Q: The target is a STAS domain-containing protein from Heliobacteriaceae.

Target sequence: MRFEKEGDRLILLIDTDLTANRVKEIVDEAKRRVAQQGEYDKLVIDLTRVQYIDSTGISFIIGLYKSTCGNGKNFRLTGLNEDLLGLFRLMKLDKIFDMSAAG

Starting nanobody sequence: QVQLVESGGGLVQAGGSLRLSCAASRRDSSIKVAAWFRQAPGKEREFVAKILISFNSTTYGDSVKGRFTISRDNAEYLVYLQMDSLKPEDTAVYYCAAAFGYGRSYDTGGYHYWGQGTQVTVSS

Computed backbone of the complex, before any changes:
């Protein structure tokens, strides 16, 4: 997991699949960085390297969305492959998140 | 550990129908995706169909769309594959597969459990 600043955007790059074990490793730092007020206006989560996600991974993304919106920040997902884009649409998360496919 | 066992394979004439069943050795609510793959002699395993269990959402490979139906009934079997309008090119070993999460559902790497396979032979 890596963070990049680009203007007023905070970009969170997820470097591998989002499973329960991976989320356990990264959740505390991700929550801490996302909670920093005044540091950014928009959180962008880049899922380009994510091919597989379980229920814990989905809850992690929803948790970050709630935190950013609770702080008055904008939220976007990018880099969803076709499989994950379809899943998020089935869950109606496309009605909540600003999101886009890979490439 | 969950074991998957396919049944219902056999010999059928072109234009005919066959139904495959996939039994799981025990119920496992952690299984999120069930799928069928097939492998013809000398070829790689090919995606046939999947079902996202919590959503009852189905997806099919292009070569079988409109002819095959994946389904569940929650009674005795994890998943079924109804195969109609069978063609000689459908001849293959058919495998049941299951996954605990989502994504990579079109290739074999996205699945945790596999059956032994059942032979389907379609004669012209």

A: Every structure and binding effect here is a prediction, as none of these binders has been made or tested.

Q: The first trial is G101M in the nanobody's CDR3, numbering sequentially along each chain. The glycine's backbone hydrogen-bonds to target Y52. What happens?

A: The substitution is predicted to improve binding and is carried forward. M101 lies against Y52, and binder D107 gains a hydrogen bond to that tyrosine, while binder R104 shifts toward target N81. Methionine probably helps by covering an aromatic surface that glycine cannot.

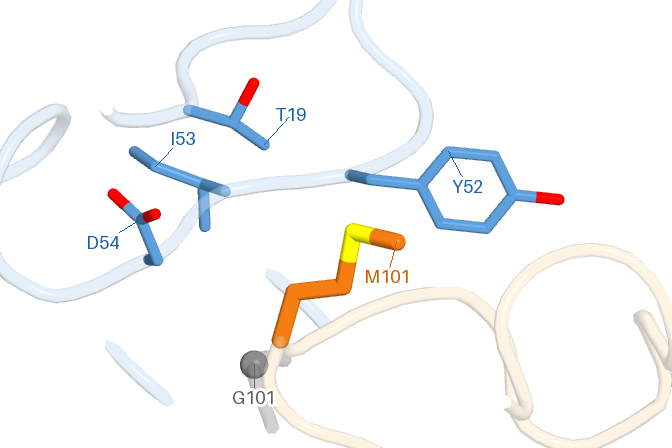
G101M near target T19, Y52 and I53, with the old side chain gray, the new one orange and target residues blue. Here and below, any dashes link polar atoms that lie close in one sampled model; the text goes by what most predictions agree on, which may be fewer bonds.

Q: Next is A99M in CDR3, where the alanine has no steady contact with the target. What does a longer side chain do?

A: Predicted affinity is about the same, so A99 stays. M99 finds no lasting partner either. Binder R104 moves from target N81 to Q51 and Y52, and binder D107 loses its hydrogen bond, an apparently even trade.

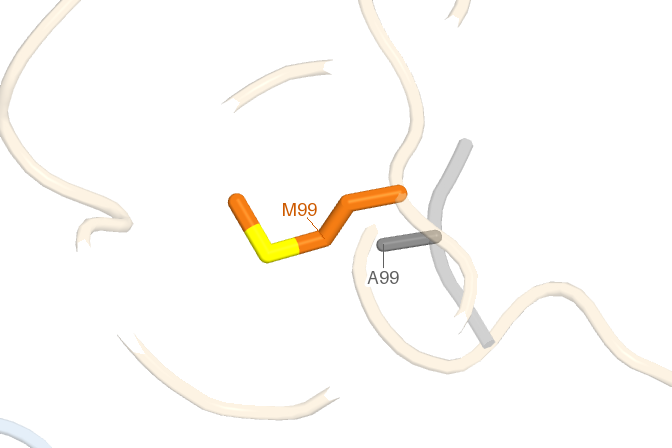
A99M, with no target residue close enough to be drawn.

Q: What about R104Y? This CDR3 arginine rests against target N81.

A: It is expected to hurt badly, and the variant cannot be placed reliably on the target. A rigid ring may be a poor replacement for a flexible, positive side chain near polar N81 and acidic D83.

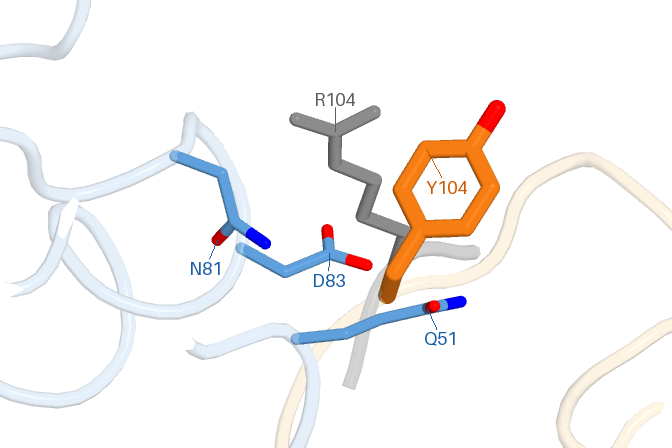
R104Y beside target Q51, N81 and D83.

Q: In CDR2, F55 sits against target L87, L90 and M91. How does F55D fare?

A: Predicted affinity is far lower, with no dependable binding arrangement. Those target residues form a greasy patch on a helix. Aspartate likely fails to cover it, and burying a charge there would be costly.

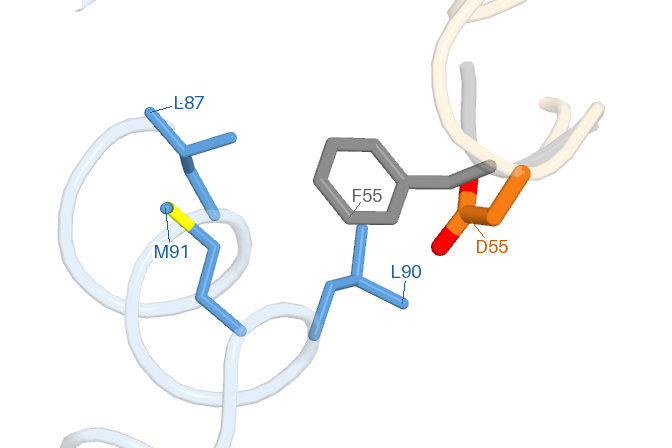
F55D overlaid on the earlier pose, with target L87, L90 and M91.

Q: Now L52Y in CDR2 comes with Y102G in CDR3. Binder L52 grazes target L87 and L90. Binder Y102 pairs its backbone with target I53 and leans on I53 and L87. What follows?

A: The pair is predicted to impair binding severely, leaving the complex uncertain. Glycine removes a ring from a hydrophobic surface, and tyrosine could crowd the target helix, but the two effects cannot be separated.

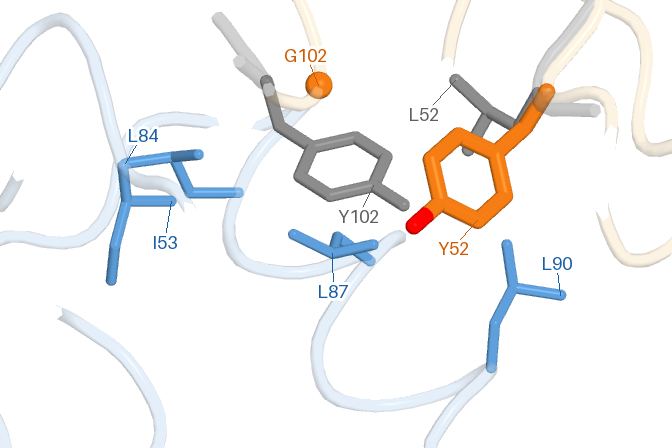
Y102G and L52Y overlaid on the earlier pose, with target I53, L87 and L90.

Q: Suppose Y102F, at that same contact with target I53 and L87, is combined with G110E. The backbone of this CDR3 glycine hydrogen-bonds to target Y52.

A: Together they are expected to hurt greatly, and no clear docking emerges. Phenylalanine keeps the ring but drops the hydroxyl, while glutamate adds bulk and charge beside Y52. Either could be responsible.

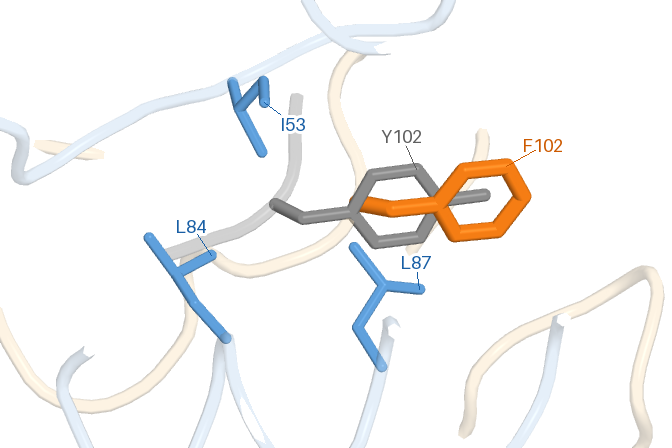
Y102F overlaid on the earlier pose, with target I53, L84 and L87.

Q: And Y102F with R104S, changing the binder residues that meet target I53, L87 and N81?

A: Predicted affinity falls a long way, and the binder's placement is unresolved. Serine lacks arginine's reach and charge, which may matter, though the loss cannot be assigned to it alone.

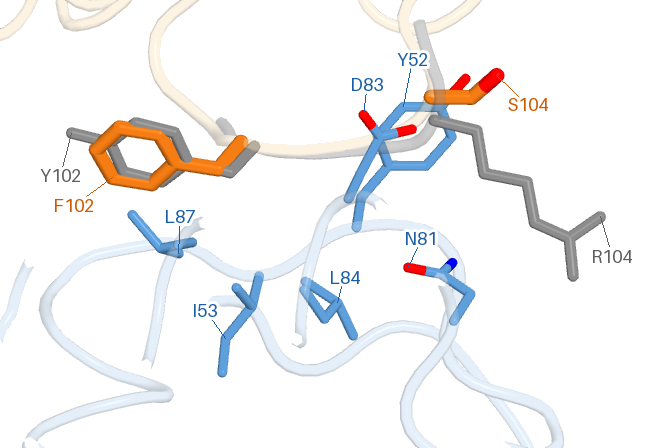
Y102F and R104S with target I53, N81, D83 and L87.

Q: Between those positions, binder G103 lightly brushes target Q51, Y52, D83 and L84. What does G103K do?

A: It is predicted to impair binding sharply, with no trustworthy complex. The loop probably passes too close to the target for a side chain, or needs a backbone shape that glycine adopts most easily.

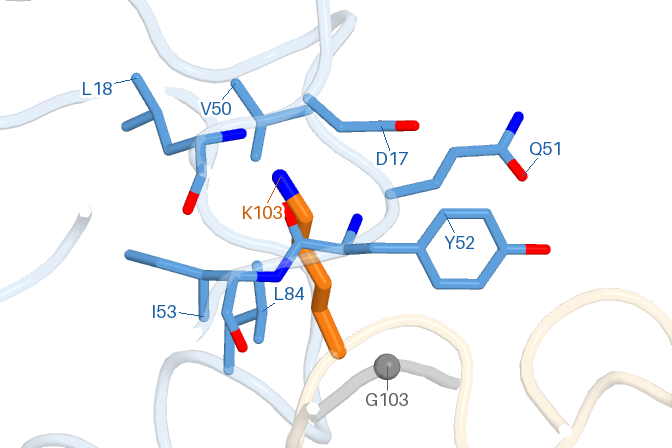
G103K overlaid on the earlier pose, with target Q51, Y52, I53 and L84.

Q: The next trial joins S54A in CDR2, where the serine makes no regular target contact, with M101G, which removes the methionine lying on target Y52. What is the result?

A: Predicted affinity is lower. A54 stays out of contact, G101 regains its backbone hydrogen bond to Y52, and binder D107 loses its bond to that residue. This mirrors the first trial, so losing methionine is the likely cause, although S54A may contribute.

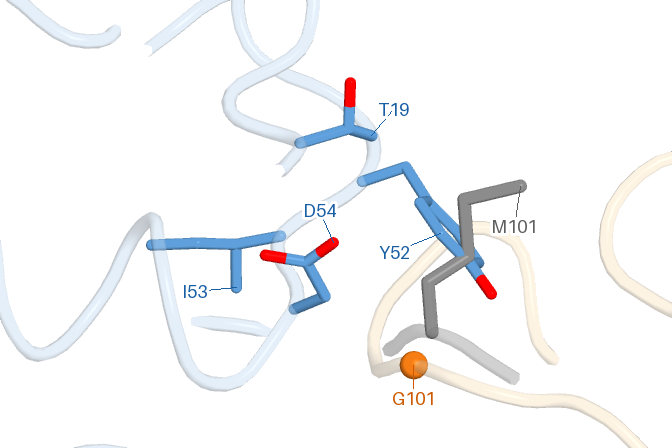
M101G near target T19, Y52 and I53.

Q: What if A99M is paired with Y106S? Neither CDR3 residue holds a steady target contact in the best design so far.

A: This combination is expected to help, and both substitutions are kept. M99 now reaches target Y52, while S106 makes no lasting contact. Binder R104 also settles against Y52 and pairs its backbone with target Q51. Since A99M alone was neutral, Y106S seems to matter, either by itself or by letting the loop bring M99 into place.

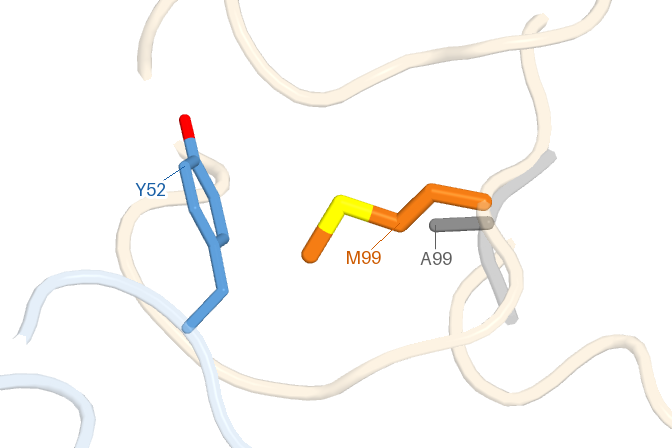
A99M beside target Y52.

Q: Binder G103 still skims target Q51, Y52, D83 and L84. How does G103N compare?

A: Predicted affinity is much lower, and the binding geometry is unclear. Asparagine is neutral and smaller than lysine, so their shared result suggests a problem of space or backbone shape more than charge.

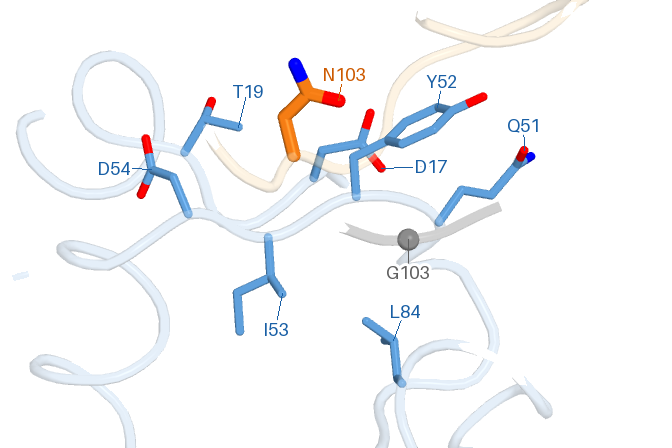
G103N overlaid on the earlier pose, with target Q51, Y52, I53 and L84.

Q: Consider K32L in CDR1 with T108V in CDR3. Neither original residue touches the target consistently.

A: These are predicted to impair binding. Neither new side chain engages the target, though binder M101 gains a contact with target T19. The contacts do not explain the decline.

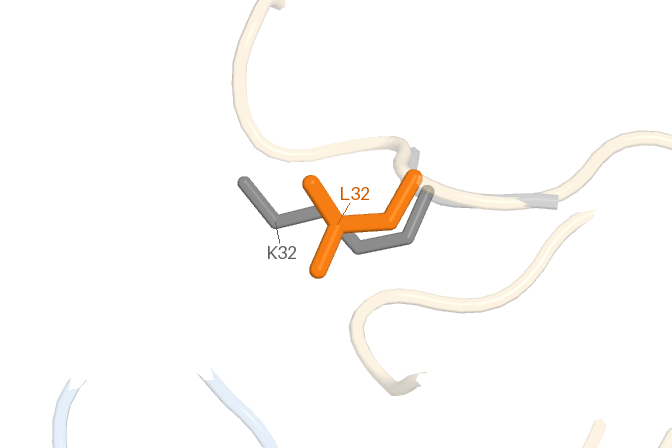
K32L, with no target residue near enough to be shown.

Q: What about K32L with H112Q in CDR3, whose histidine also lacks a steady target partner?

A: That pair is expected to hurt considerably, and no convincing complex forms in the prediction. An effect on loop shape is possible. K32L appears in both this trial and the previous one, but never alone, so its role is uncertain.

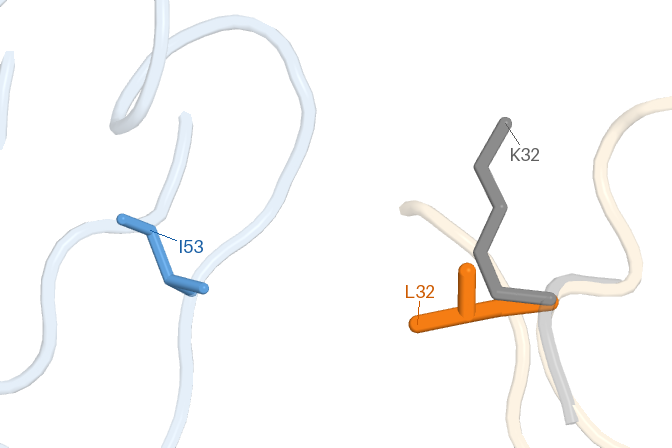
K32L overlaid on the earlier pose, with target I53.

Q: Binder G110 hydrogen-bonds through its backbone to target Y52. What comes of G110Y?

A: Predicted affinity drops steeply. Y110 lies against Y52 and hydrogen-bonds to target D17, but the old backbone bond is gone. Binder R104 also loses its backbone pairing with target Q51 and its contact with Y52. The ring seems to gain its contacts by displacing more valuable ones.

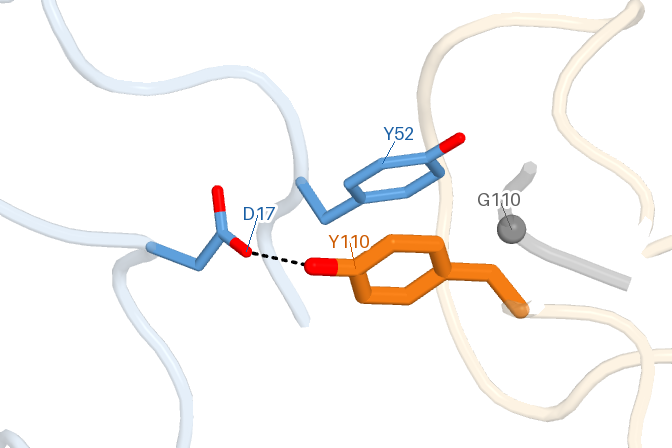
G110Y with target D17 and Y52.

Q: Next come V33I in CDR1 and D107E in CDR3. The valine has no stable target contact, and the aspartate only just reaches target Y52. What changes?

A: The pair is predicted to improve binding and becomes part of the best design so far. I33 remains out of contact, and E107 lightly touches target Q51 and Y52. Each side chain grows by one carbon, perhaps supporting the loops better, but the contacts do not show which matters or why.

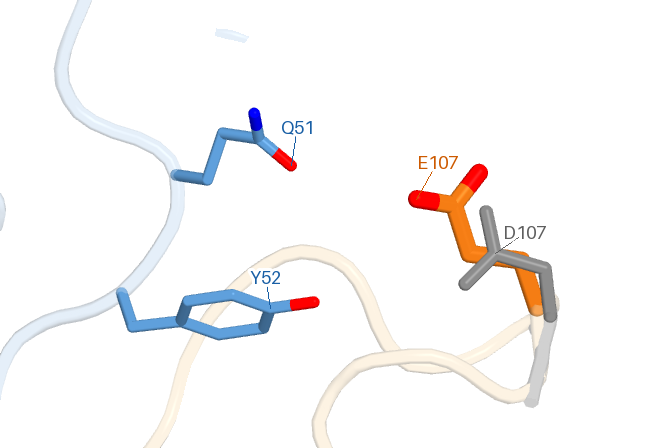
D107E near target Q51 and Y52.

Q: Binder Y102 now pairs backbones with target I53 and rests on L87. Binder R104 pairs backbones with target Q51 and lies along Q51, Y52 and N81. How do Y102H and R104K fare together?

A: They are expected to hurt a great deal, leaving no well-defined binding position. Histidine is smaller and more polar than tyrosine, and lysine keeps the charge without arginine's flat tip. Either difference could loosen the fit.

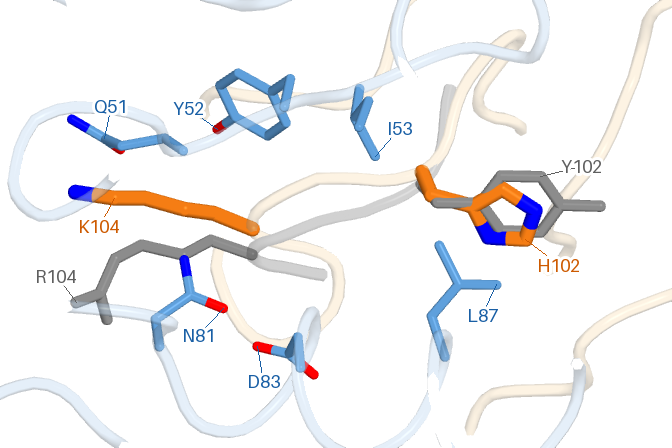
R104K and Y102H overlaid on the earlier pose, with target Q51, Y52, I53 and L87.

Q: What of Y102F, at the contact with target I53 and L87, alongside S105W? That CDR3 serine grazes target D83.

A: Binding is predicted to be heavily impaired, and the docking is unreliable. Tryptophan may be too bulky beside D83. Every variant with Y102F has fared badly, hinting that the hydroxyl matters, but each carries another substitution too.

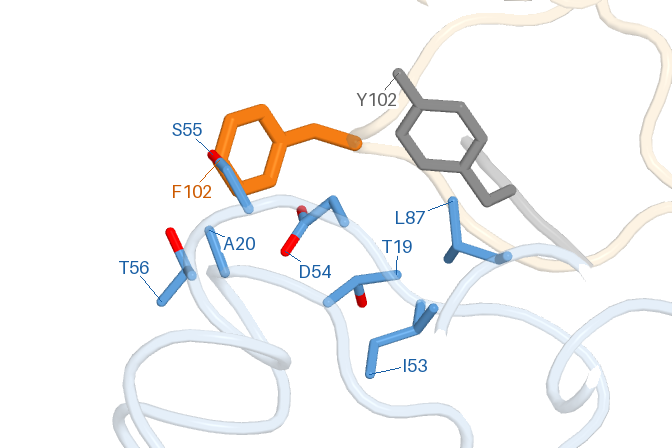
Y102F overlaid on the earlier pose, with target I53, D54 and L87.

Q: And Y102W with S105G, starting from those same contacts with target I53, L87 and D83?

A: Predicted affinity is far lower. W102 keeps the backbone pairing and lies against target I53, D54 and L87, while G105 has no steady contact. Despite new hydrogen bonds elsewhere, the salt bridge from binder K50 to target D83 disappears, as does the bond from binder G110 to target Y52. The larger ring or the more flexible backbone may shift the binder away from those partners.

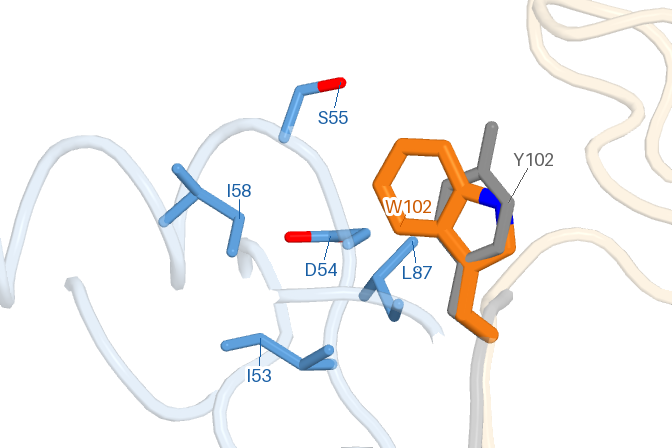
Y102W with target I53, D54, S55 and L87.

Q: Take F55E with R104M. Binder F55 covers target L87, L90 and M91, while binder R104 meets target Q51, Y52 and N81. What happens?

A: A large impairment of binding is predicted, with no credible placement on the target. Glutamate puts a charge on the hydrophobic patch, as aspartate did, and methionine lacks arginine's charge and polar tip. Both plausibly contribute.

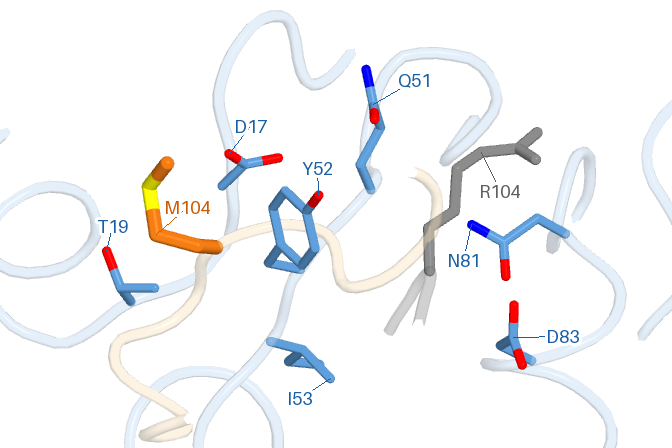
R104M overlaid on the earlier pose, with target Q51, Y52, N81 and D83.

Q: Which design is best overall?

A: It carries V33I, A99M, G101M, Y106S and D107E. Its predicted affinity is far higher than the starting nanobody's, and its interface is modelled with confidence.

Final sequence: QVQLVESGGGLVQAGGSLRLSCAASRRDSSIKIAAWFRQAPGKEREFVAKILISFNSTTYGDSVKGRFTISRDNAEYLVYLQMDSLKPEDTAVYYCAAMFMYGRSSETGGYHYWGQGTQVTVSS

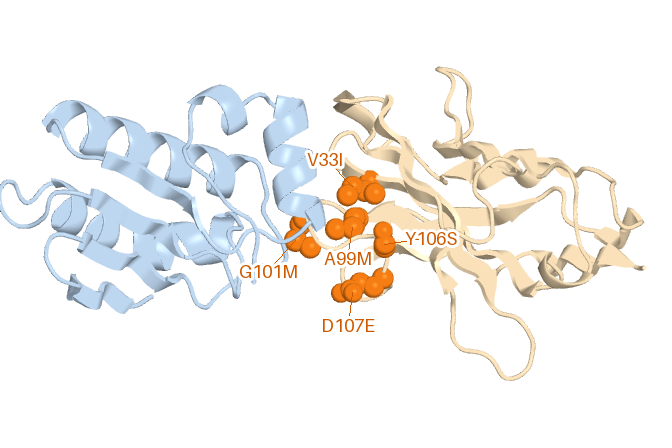
The final complex, with the target pale blue, the binder pale orange and side chains that differ from the start as orange spheres.

Q: What does this target want from a binder?

A: The predictions favor a CDR3 that follows the target loop from Q51 to I53. Binder Y102 and R104 pair their backbones with it, and binder M99 and M101 cover target Y52 with flexible, hydrophobic side chains. The evidence is clearest for M101. Tyrosine at 102 and arginine at 104 are worth keeping, since every variant replacing them fares badly, though only R104Y is tried alone.

On the target's helical surface, the predictions favor a hydrophobic ring at binder position 55 against L87, L90 and M91. Binder S57 adds contact with L90, and binder K50 supplies a positive charge opposite target D83, although neither is varied here.

They disfavor acidic residues at binder position 55 and replacement of the glycines at 103 and 110, where the loop appears to need a close fit. Extra contacts from a large ring are not expected to help when they come at the cost of existing backbone hydrogen bonds or the salt bridge.